# A helical minibinder against Babesia proteasome assembly chaperone 4

The surface covered on Babesia proteasome assembly chaperone 4 was a stretch of largely hydrophobic β-strands, bordered by loops carrying both polar and nonpolar residues.

Target sequence: MEVHKASFSVYDKTLNVMSVELKSGVYIWVGDESLTFQDLHCGFPNTTIQGEDTLGTTLIGDLDAISSDISKALAKKLNIPVFLSLNYDETDCTVQSVLQQELMDTIINMYPQYVKT

Starting binder sequence: DDFEPKLIMKIKKRLDELQDKYKKGGFSKSILEFFIDLLEKLIDILEELLEEEEDEEEAKFIASLLKIFKILHKDVVKILKKQ

Predicted structure:
């Protein structure tokens, strides 16, 4: 099965997830009912590259976006490349931390077969 | 049309940076080939999903993603071919 859907909450905001499973990686879209697209970041599991900053790249959007960090964390956890589009504007660090935790948990539950033991 | 000139320029800038990392040993040729393969599979799956989607707003969304990924795929392939 190649397409997965889920949702999670950050305080009183509900975000939807659509993920496309590829044999060699995953694409993850996160957003609300507006169905927007504002960025695309790729994280890679580090097996050959020195320096943690080289484990990902921003394809579309700002280099400072939280989605860059999340894509890297997900790729490391799942040990596969992760393409992430995160369509939620939030600057509060506490809200961003909850967002990252909830999204990580959601994706881990969606792809338990990839999670390293 | 669906993409502003600003978005197209951002994509081009990021691909130029990817090519620079490749030349400096940040990304190997196998990573670029892997990237192209992921994009091809993603495009194929999204095209199948678009054919099955009954909701007009979801279909428009999937179609817009396809346009973005097809542009990205084309430009990454060009980077690989210049090697």
């Amino acid at each position: 099965m190649e397409v997965h859907k889920a949702s999670f909450s950050v305080y009183d905001k509900t975000l939807n997830v659509m993920s496309v499973e590829l044999k060699s990686g995953v694409y993850i879209w996160v957003g609300d009912e507006s169905l927007t697209f504002q960025d695309l970041h790729c994280g890679f599991p580090n097996t050959t590259i020195q320096g943690e900053d080289t484990l990902g790249t921003t394809l579309i959007g700002d280099l400072d976006a939280i989605s860059s960090d999340i894509s890297k964390a997900l790729a490391k956890k799942l040990n596969i490349p992760v393409f992430l589009s995160l369509n939620y504007d939030e600057t509060d660090c506490t809200v961003q931390s909850v967002l990252q935790q909830e999204l990580m948990d959601t994706i881990i539950n969606m792809y338990p077969q990839y999670v390293k033991t | 049309d669906d993409f502003e000139p600003k978005l197209i320029m951002k994509i081009k800038k990021r691909l130029d940076e990817l090519q620079d990392k490749y030349k400096k040993g940040g990304f190997s040729k196998s990573i670029l080939e892997f990237f192209i393969d992921l994009l091809e599979k993603l495009i194929d799956i999204l095209e199948e999903l678009l054919e099955e989607e009954e909701d007009e707003e979801e279909a428009k969304f999937i179609a817009s993603l396809l346009k973005i990924f097809k542009i990205l795929h084309k430009d990454v392939v060009k980077i690989l071919k210049k090697q």

All structures and binding changes came from a model's assessment of each variant's interface, and none was measured. The starting design, a three-helix minibinder of 83 residues, could not be placed reliably on the target. Each round applied swaps to the best binder so far, called the parent.

## The helices and the target's strands

In round 1, introducing F61L and L72V into helix 3 was predicted to impair binding. Both swaps shrank hydrophobic side chains, but neither design had a dependable pose, so no contacts could explain the decline. The starting design remained the parent.

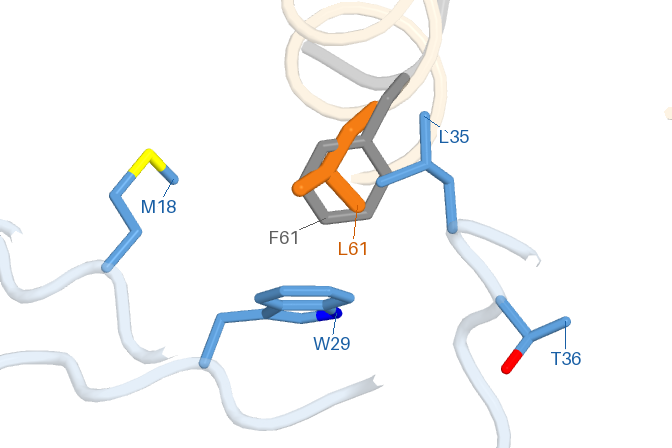
F61L near target M18, W29, L35 and T36, with the old side chain gray, the new one orange and target residues blue. The close-ups each come from a single predicted structure, whose polar contacts are dashed; the text counts only contacts that most of the models share.

In round 2, the G26N, F27S and I45V variant showed far better predicted binding. A defined pose emerged, with V45 of helix 2 against target V20. Loop residues N26 and S27 made no lasting target contact, though they may have changed how the helices lay together. No swap could be credited alone, and all three were carried forward.

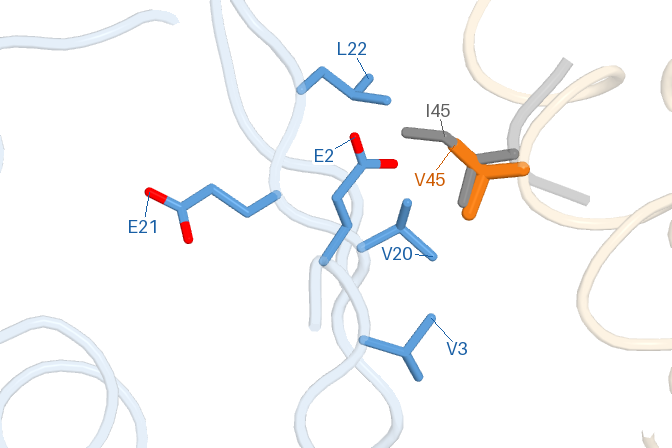
I45V beside target V3, V20 and L22.

Round 3 put I31T and K41V into helix 2, and modelled engagement was greatly reduced relative to the parent. I31 had rested on target F44, while K41 had formed a salt bridge with target E2 and leaned on L22. The variant lost its defined placement, possibly because threonine was less hydrophobic and valine lacked lysine's reach.

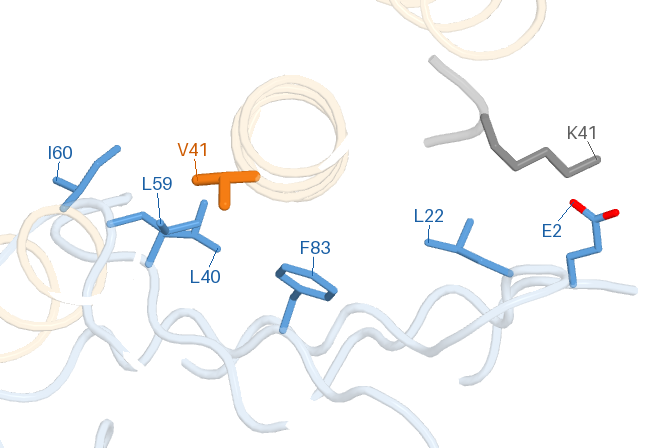
K41V overlaid on the parent's pose, with target residues including E2 and L22.

Round 4 brought L38E in helix 2 and E56K in helix 3, and the predicted hold became much tighter. E38 kept the leucine's contacts with target L22 and F83, added K23 and S24, and hydrogen-bonded to the target backbone at K23, S24 and G25. A carboxylate suits a loop's exposed amide groups, making this the likelier source of the gain, although the noncontacting K56 was not tested separately. Binder K41 also reached target K23, while binder Y22 eased off target L55. Both swaps were kept.

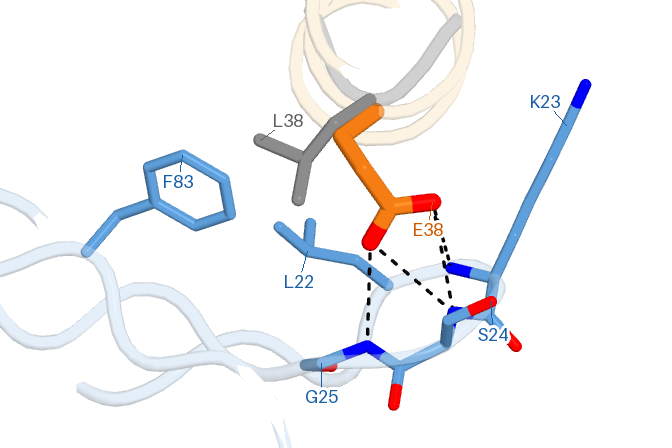
L38E with target L22, K23, S24, G25 and F83.

In round 5, predicted engagement by the R14S and K41F variant waned sharply. R14 of helix 1 had lain against target T57 and L63 and hydrogen-bonded to the T58 backbone, whereas the short serine only grazed T58. F41 still met target L22 and K23 but could not pair with E2. Either lost polar interaction may have mattered.

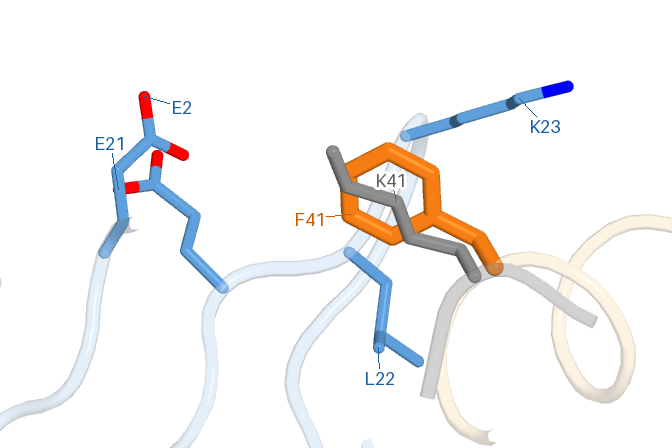
K41F beside target E2, E21, L22 and K23.

## The hydrophobic face

When introduced in round 6, R14F, F34W and F35M severely impaired predicted binding. In helix 2, F34 had nestled among target S24, F44, P81 and F83, and F35 had covered target L59 and F83. The variant had no reliable pose. Crowding by tryptophan, removal of the ring at 35 and loss of the arginine's hydrogen bond were all plausible causes.

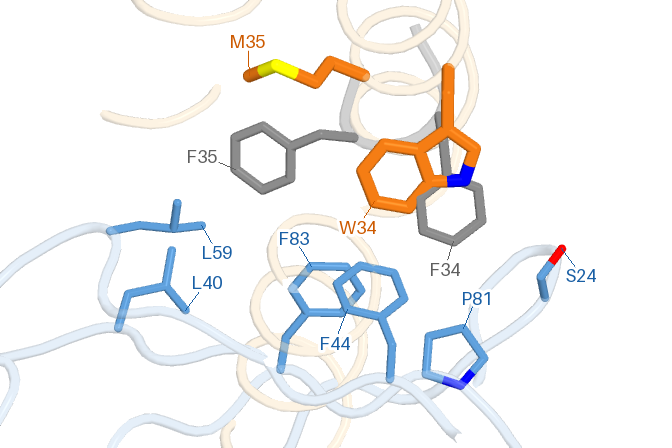
F34W and F35M overlaid on the parent's pose, among target F44, L59, P81 and F83.

The L42Y and L65T variant of round 7 showed far poorer computed binding. L42 of helix 2 had fitted against target V20, L22 and Y27, and L65 of helix 3 against target F37. The placement became uncertain, perhaps because tyrosine was too bulky for the first site or threonine too small and polar for the second.

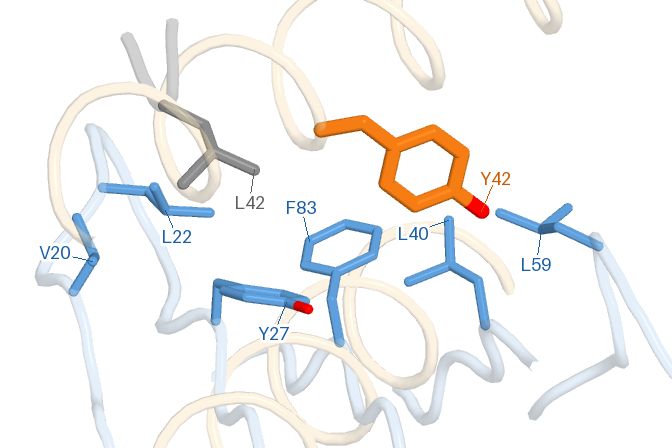
L42Y overlaid on the parent's pose, near target V20, L22 and Y27.

The effect of L18K and V45I in round 8 was a large drop in predicted engagement. L18 of helix 1 had contacted target F44 and G56, and V45 had met target V20. The binder shifted, and neither replacement held a steady contact. A charge at a nonpolar site may have been costly, as may the return to the larger isoleucine.

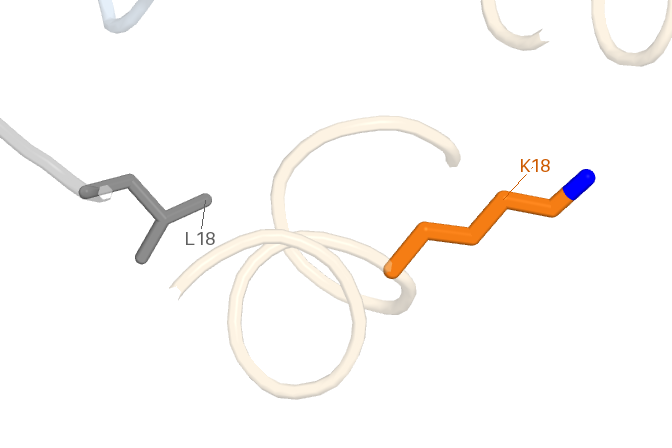
L18K with the parent laid onto the variant's pose and no target residue near enough to draw.

Round 9 combined L18I, L46V and F69W, one in each helix, and the modelled hold became much looser. Besides the contacts of L18, the parent had F69 against target Y27 and F37, and L46 just brushing target M18 and V20. No convincing pose remained. All three replacements were hydrophobic, suggesting that size and branching mattered too.

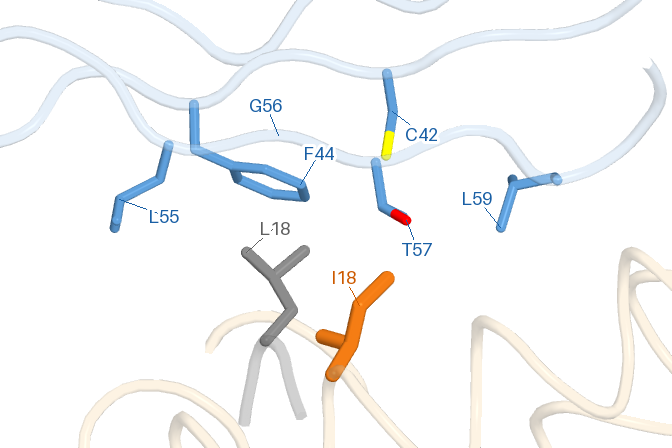
L18I overlaid on the parent's pose, near target F44, L55, G56 and T57.

In round 10, predicted engagement by the F35Y and K41E variant persisted about unchanged. Y35 kept target L59 and F83, added C42, F44 and T57, and hydrogen-bonded to T57. E41 stayed on target L22 and K23, trading the E2 salt bridge for a hydrogen bond to the K23 backbone. The pose moved, rearranging the contacts of helix 1 and costing R14 its bond to target T58. Gains and losses may have cancelled, and the parent was retained.

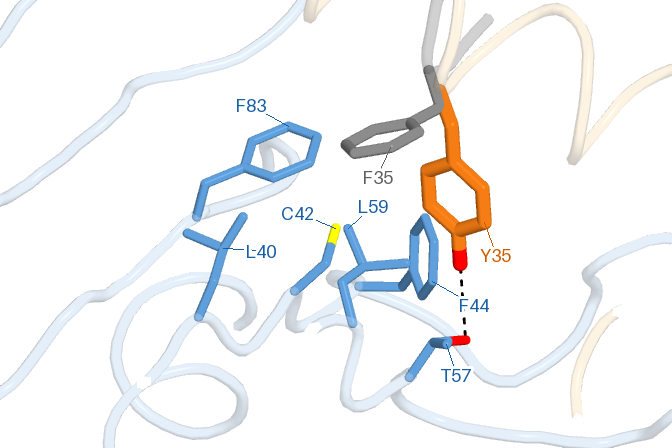
F35Y among target C42, F44, T57, L59 and F83.

Introducing V45Y and E58I in round 11 was predicted to impair binding badly. V45 had sat on target V20, while E58 of helix 3 had only skimmed target L35. The variant could not be placed with confidence. Together with the isoleucine results, this suggested limited room at position 45, though no round changed it alone.

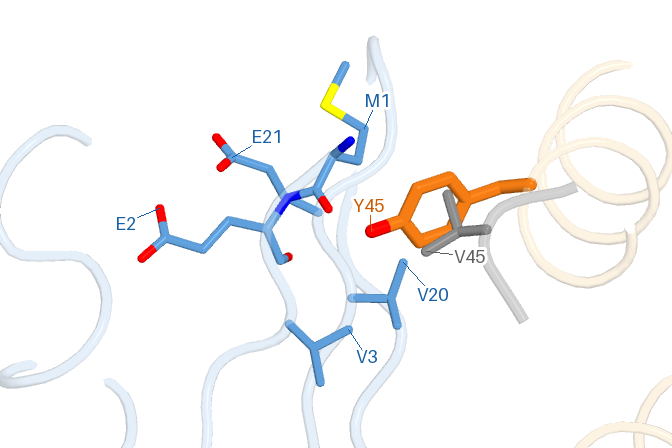
V45Y beside target E2, V3, V20 and E21.

In round 12, the R14N, I31A and F61Y variant showed much poorer predicted binding. The parent had R14 bonded to target T58, I31 on target F44, and F61 on target W29 and L35, but the variant had no settled pose. Shortening the first two side chains, or adding a hydroxyl at a nonpolar contact, could have been responsible.

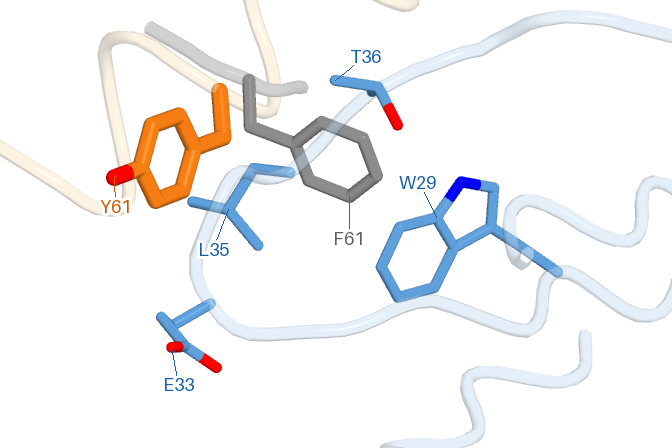
F61Y overlaid on the parent's pose, near target W29, E33, L35 and T36.

## The bordering loops and neighbouring strands

With K21R and L42Y in round 13, computed engagement fell far below the parent's. K21 of helix 1 had lain against target L55, and L42 against target V20, L22 and Y27. No dependable placement survived. As in round 7, tyrosine may have crowded position 42, although K21R could also have contributed.

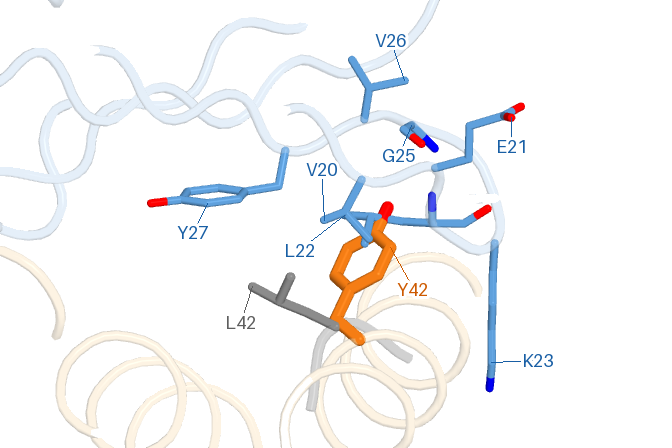
L42Y overlaid on the parent's pose, with target V20, L22, K23 and Y27.

Round 14 made the swaps D20R and Y22R, and the predicted hold became tighter. In the loop after helix 1, Y22 had only glanced off target F44 and L55, whereas R22 settled against L55, perhaps using its long, flexible hydrocarbon stem. Position 20 in helix 1 made no steady target contact before or after, so any contribution was probably indirect. Both swaps entered the parent.

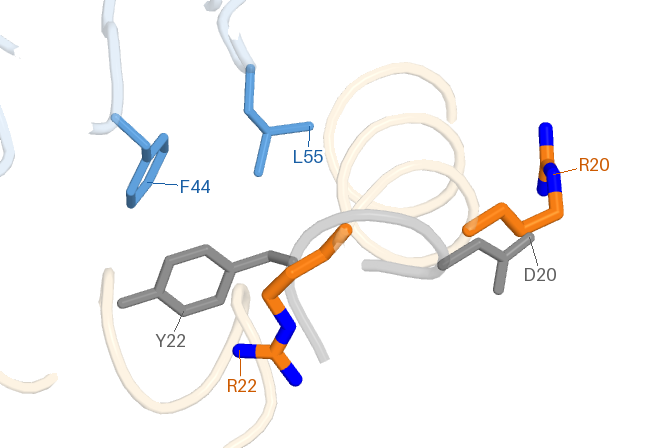
Y22R and D20R with target F44 and L55.

In round 15, modelled engagement by the R22S, F34L and L65F variant waned steeply. R22 had met target L55, F34 the pocket around target P81, and L65 target F37. The pose became uncertain. The first two swaps may have left gaps, while the third may have added more bulk than its site allowed.

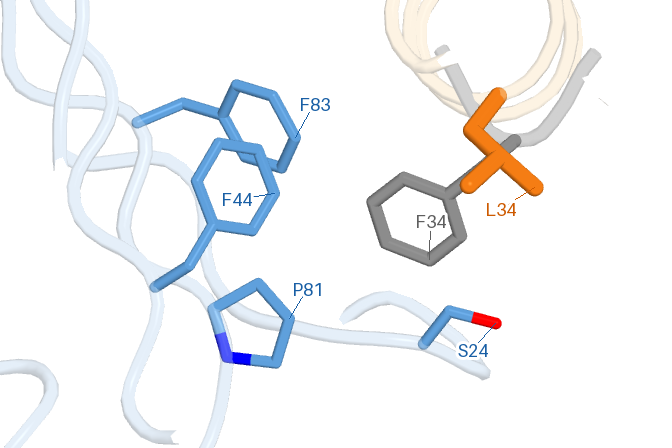
F34L among target S24, F44, P81 and F83.

When introduced in round 16, K23L and E57K greatly impaired predicted binding. The binder's loop residue K23 had only brushed target T48 and I49, and L23 made fuller contact with I49. In helix 3, K57 lost the glutamate's faint contact with target L35. These small changes did not explain so large a decline.

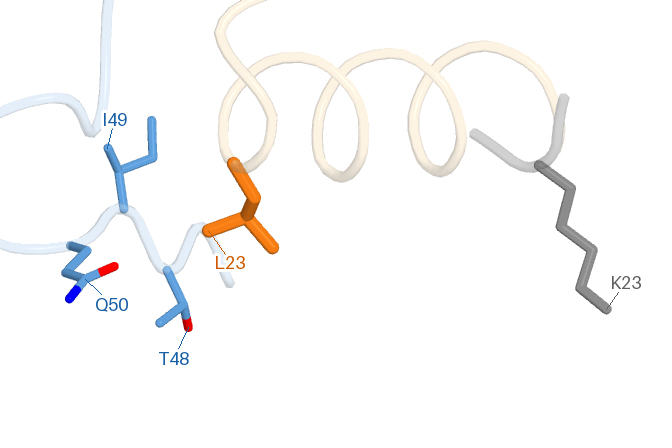
K23L near target T48, I49 and Q50, with the parent laid onto the variant's pose.

The L18G, F35Y and E40R variant of round 17 showed far poorer modelled binding. In this parent, L18 lay along target L55, G56 and T57, F35 met target L40, L59 and F83, and E40 of helix 2 grazed target K23. The variant lacked a reliable pose. Since F35Y had been tolerated in round 10, suspicion fell more on glycine, which removes the side chain and tends to destabilize helices.

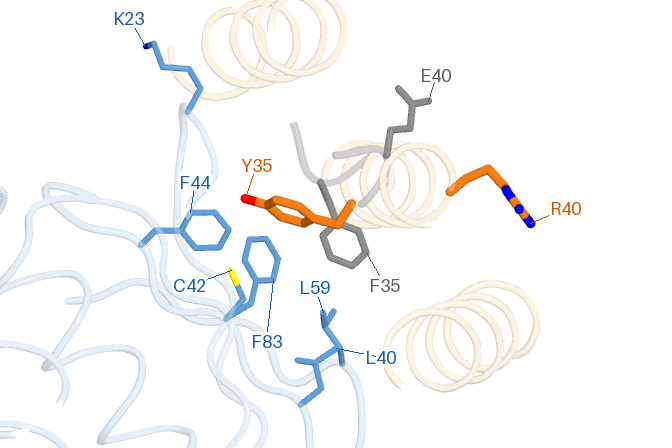
F35Y and E40R with target K23, L40, L59 and F83.

The effect of L18P, L72V and V77I in round 18 was greatly reduced predicted engagement. In helix 3, L72 had made only marginal contact with target L40 and I60, and V77 had no steady partner. The placement became doubtful, plausibly because proline disrupted helix 1 where L18 had met the target.

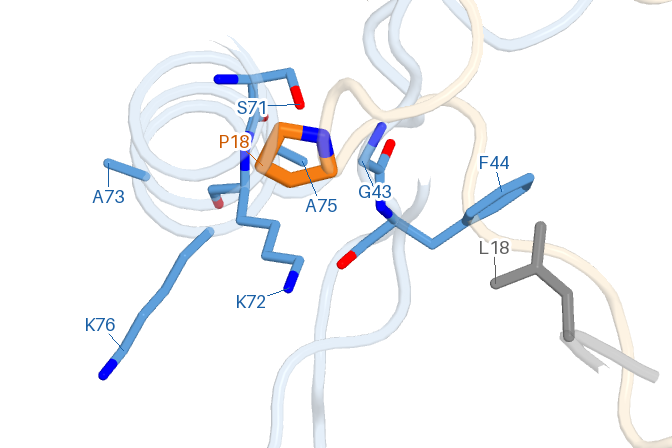
L18P overlaid on the parent's pose, with target residues including G43, F44, K72 and K76.

Round 19 brought L18T, K21L and F34L, and the computed hold became far looser. L18 and K21 had shared target L55, while F34 had touched the rings of target F44 and F83. No trustworthy pose was found. As in round 15, leucine may have been a poor substitute for the aromatic ring, but the helix 1 swaps could equally have mattered.

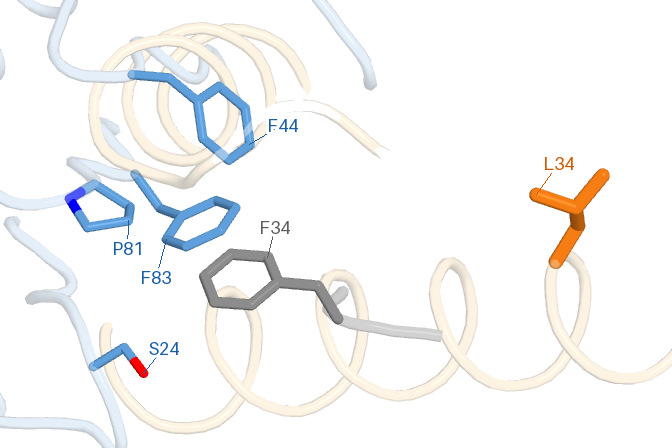
F34L overlaid on the parent's pose, among target S24, F44, P81 and F83.

## The whole interface

The best design came from round 14 and carried D20R, Y22R, G26N, F27S, L38E, I45V and E56K. Its interface was confidently modelled, and its predicted binding was far better than that of the start.

Final binder sequence: DDFEPKLIMKIKKRLDELQRKRKKGNSSKSILEFFIDELEKLIDVLEELLEEEEDKEEAKFIASLLKIFKILHKDVVKILKKQ

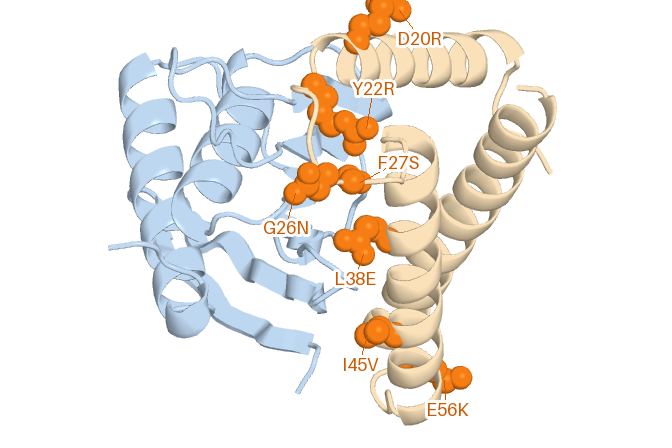
The final complex, with the target pale blue, the binder pale orange and side chains that differ from the start as orange spheres.

The predictions favored a closely fitted hydrophobic face with polar anchors to the target's backbone. On helix 2, that meant aromatic F34 and F35 around target F83, L42 against target V20, L22 and Y27, compact V45 on target V20, and L49 on target V3. Helix 3 supplied F61 for target W29 and L35, and L65, I68 and F69 around target F37. Helix 1 placed L15 on target L59 and L18 along target L55 to T57, with the long side chains of K21 and neighbouring R22 also on L55.

The favored anchors were a carboxylate at binder position 38, bonded to the target's K23 to G25 backbone, and an arginine at 14, bonded to the backbone of target T58 and G61. Binder K41 paired with target E2, although glutamate there was tolerated alongside F35Y.

The predictions disfavored variants that replaced R14, L18 or F34, shrank I31, or put tyrosine at 42 or 45. Because swaps always came in groups, these preferences remained inferences, but even conservative hydrophobic exchanges often accompanied large predicted losses.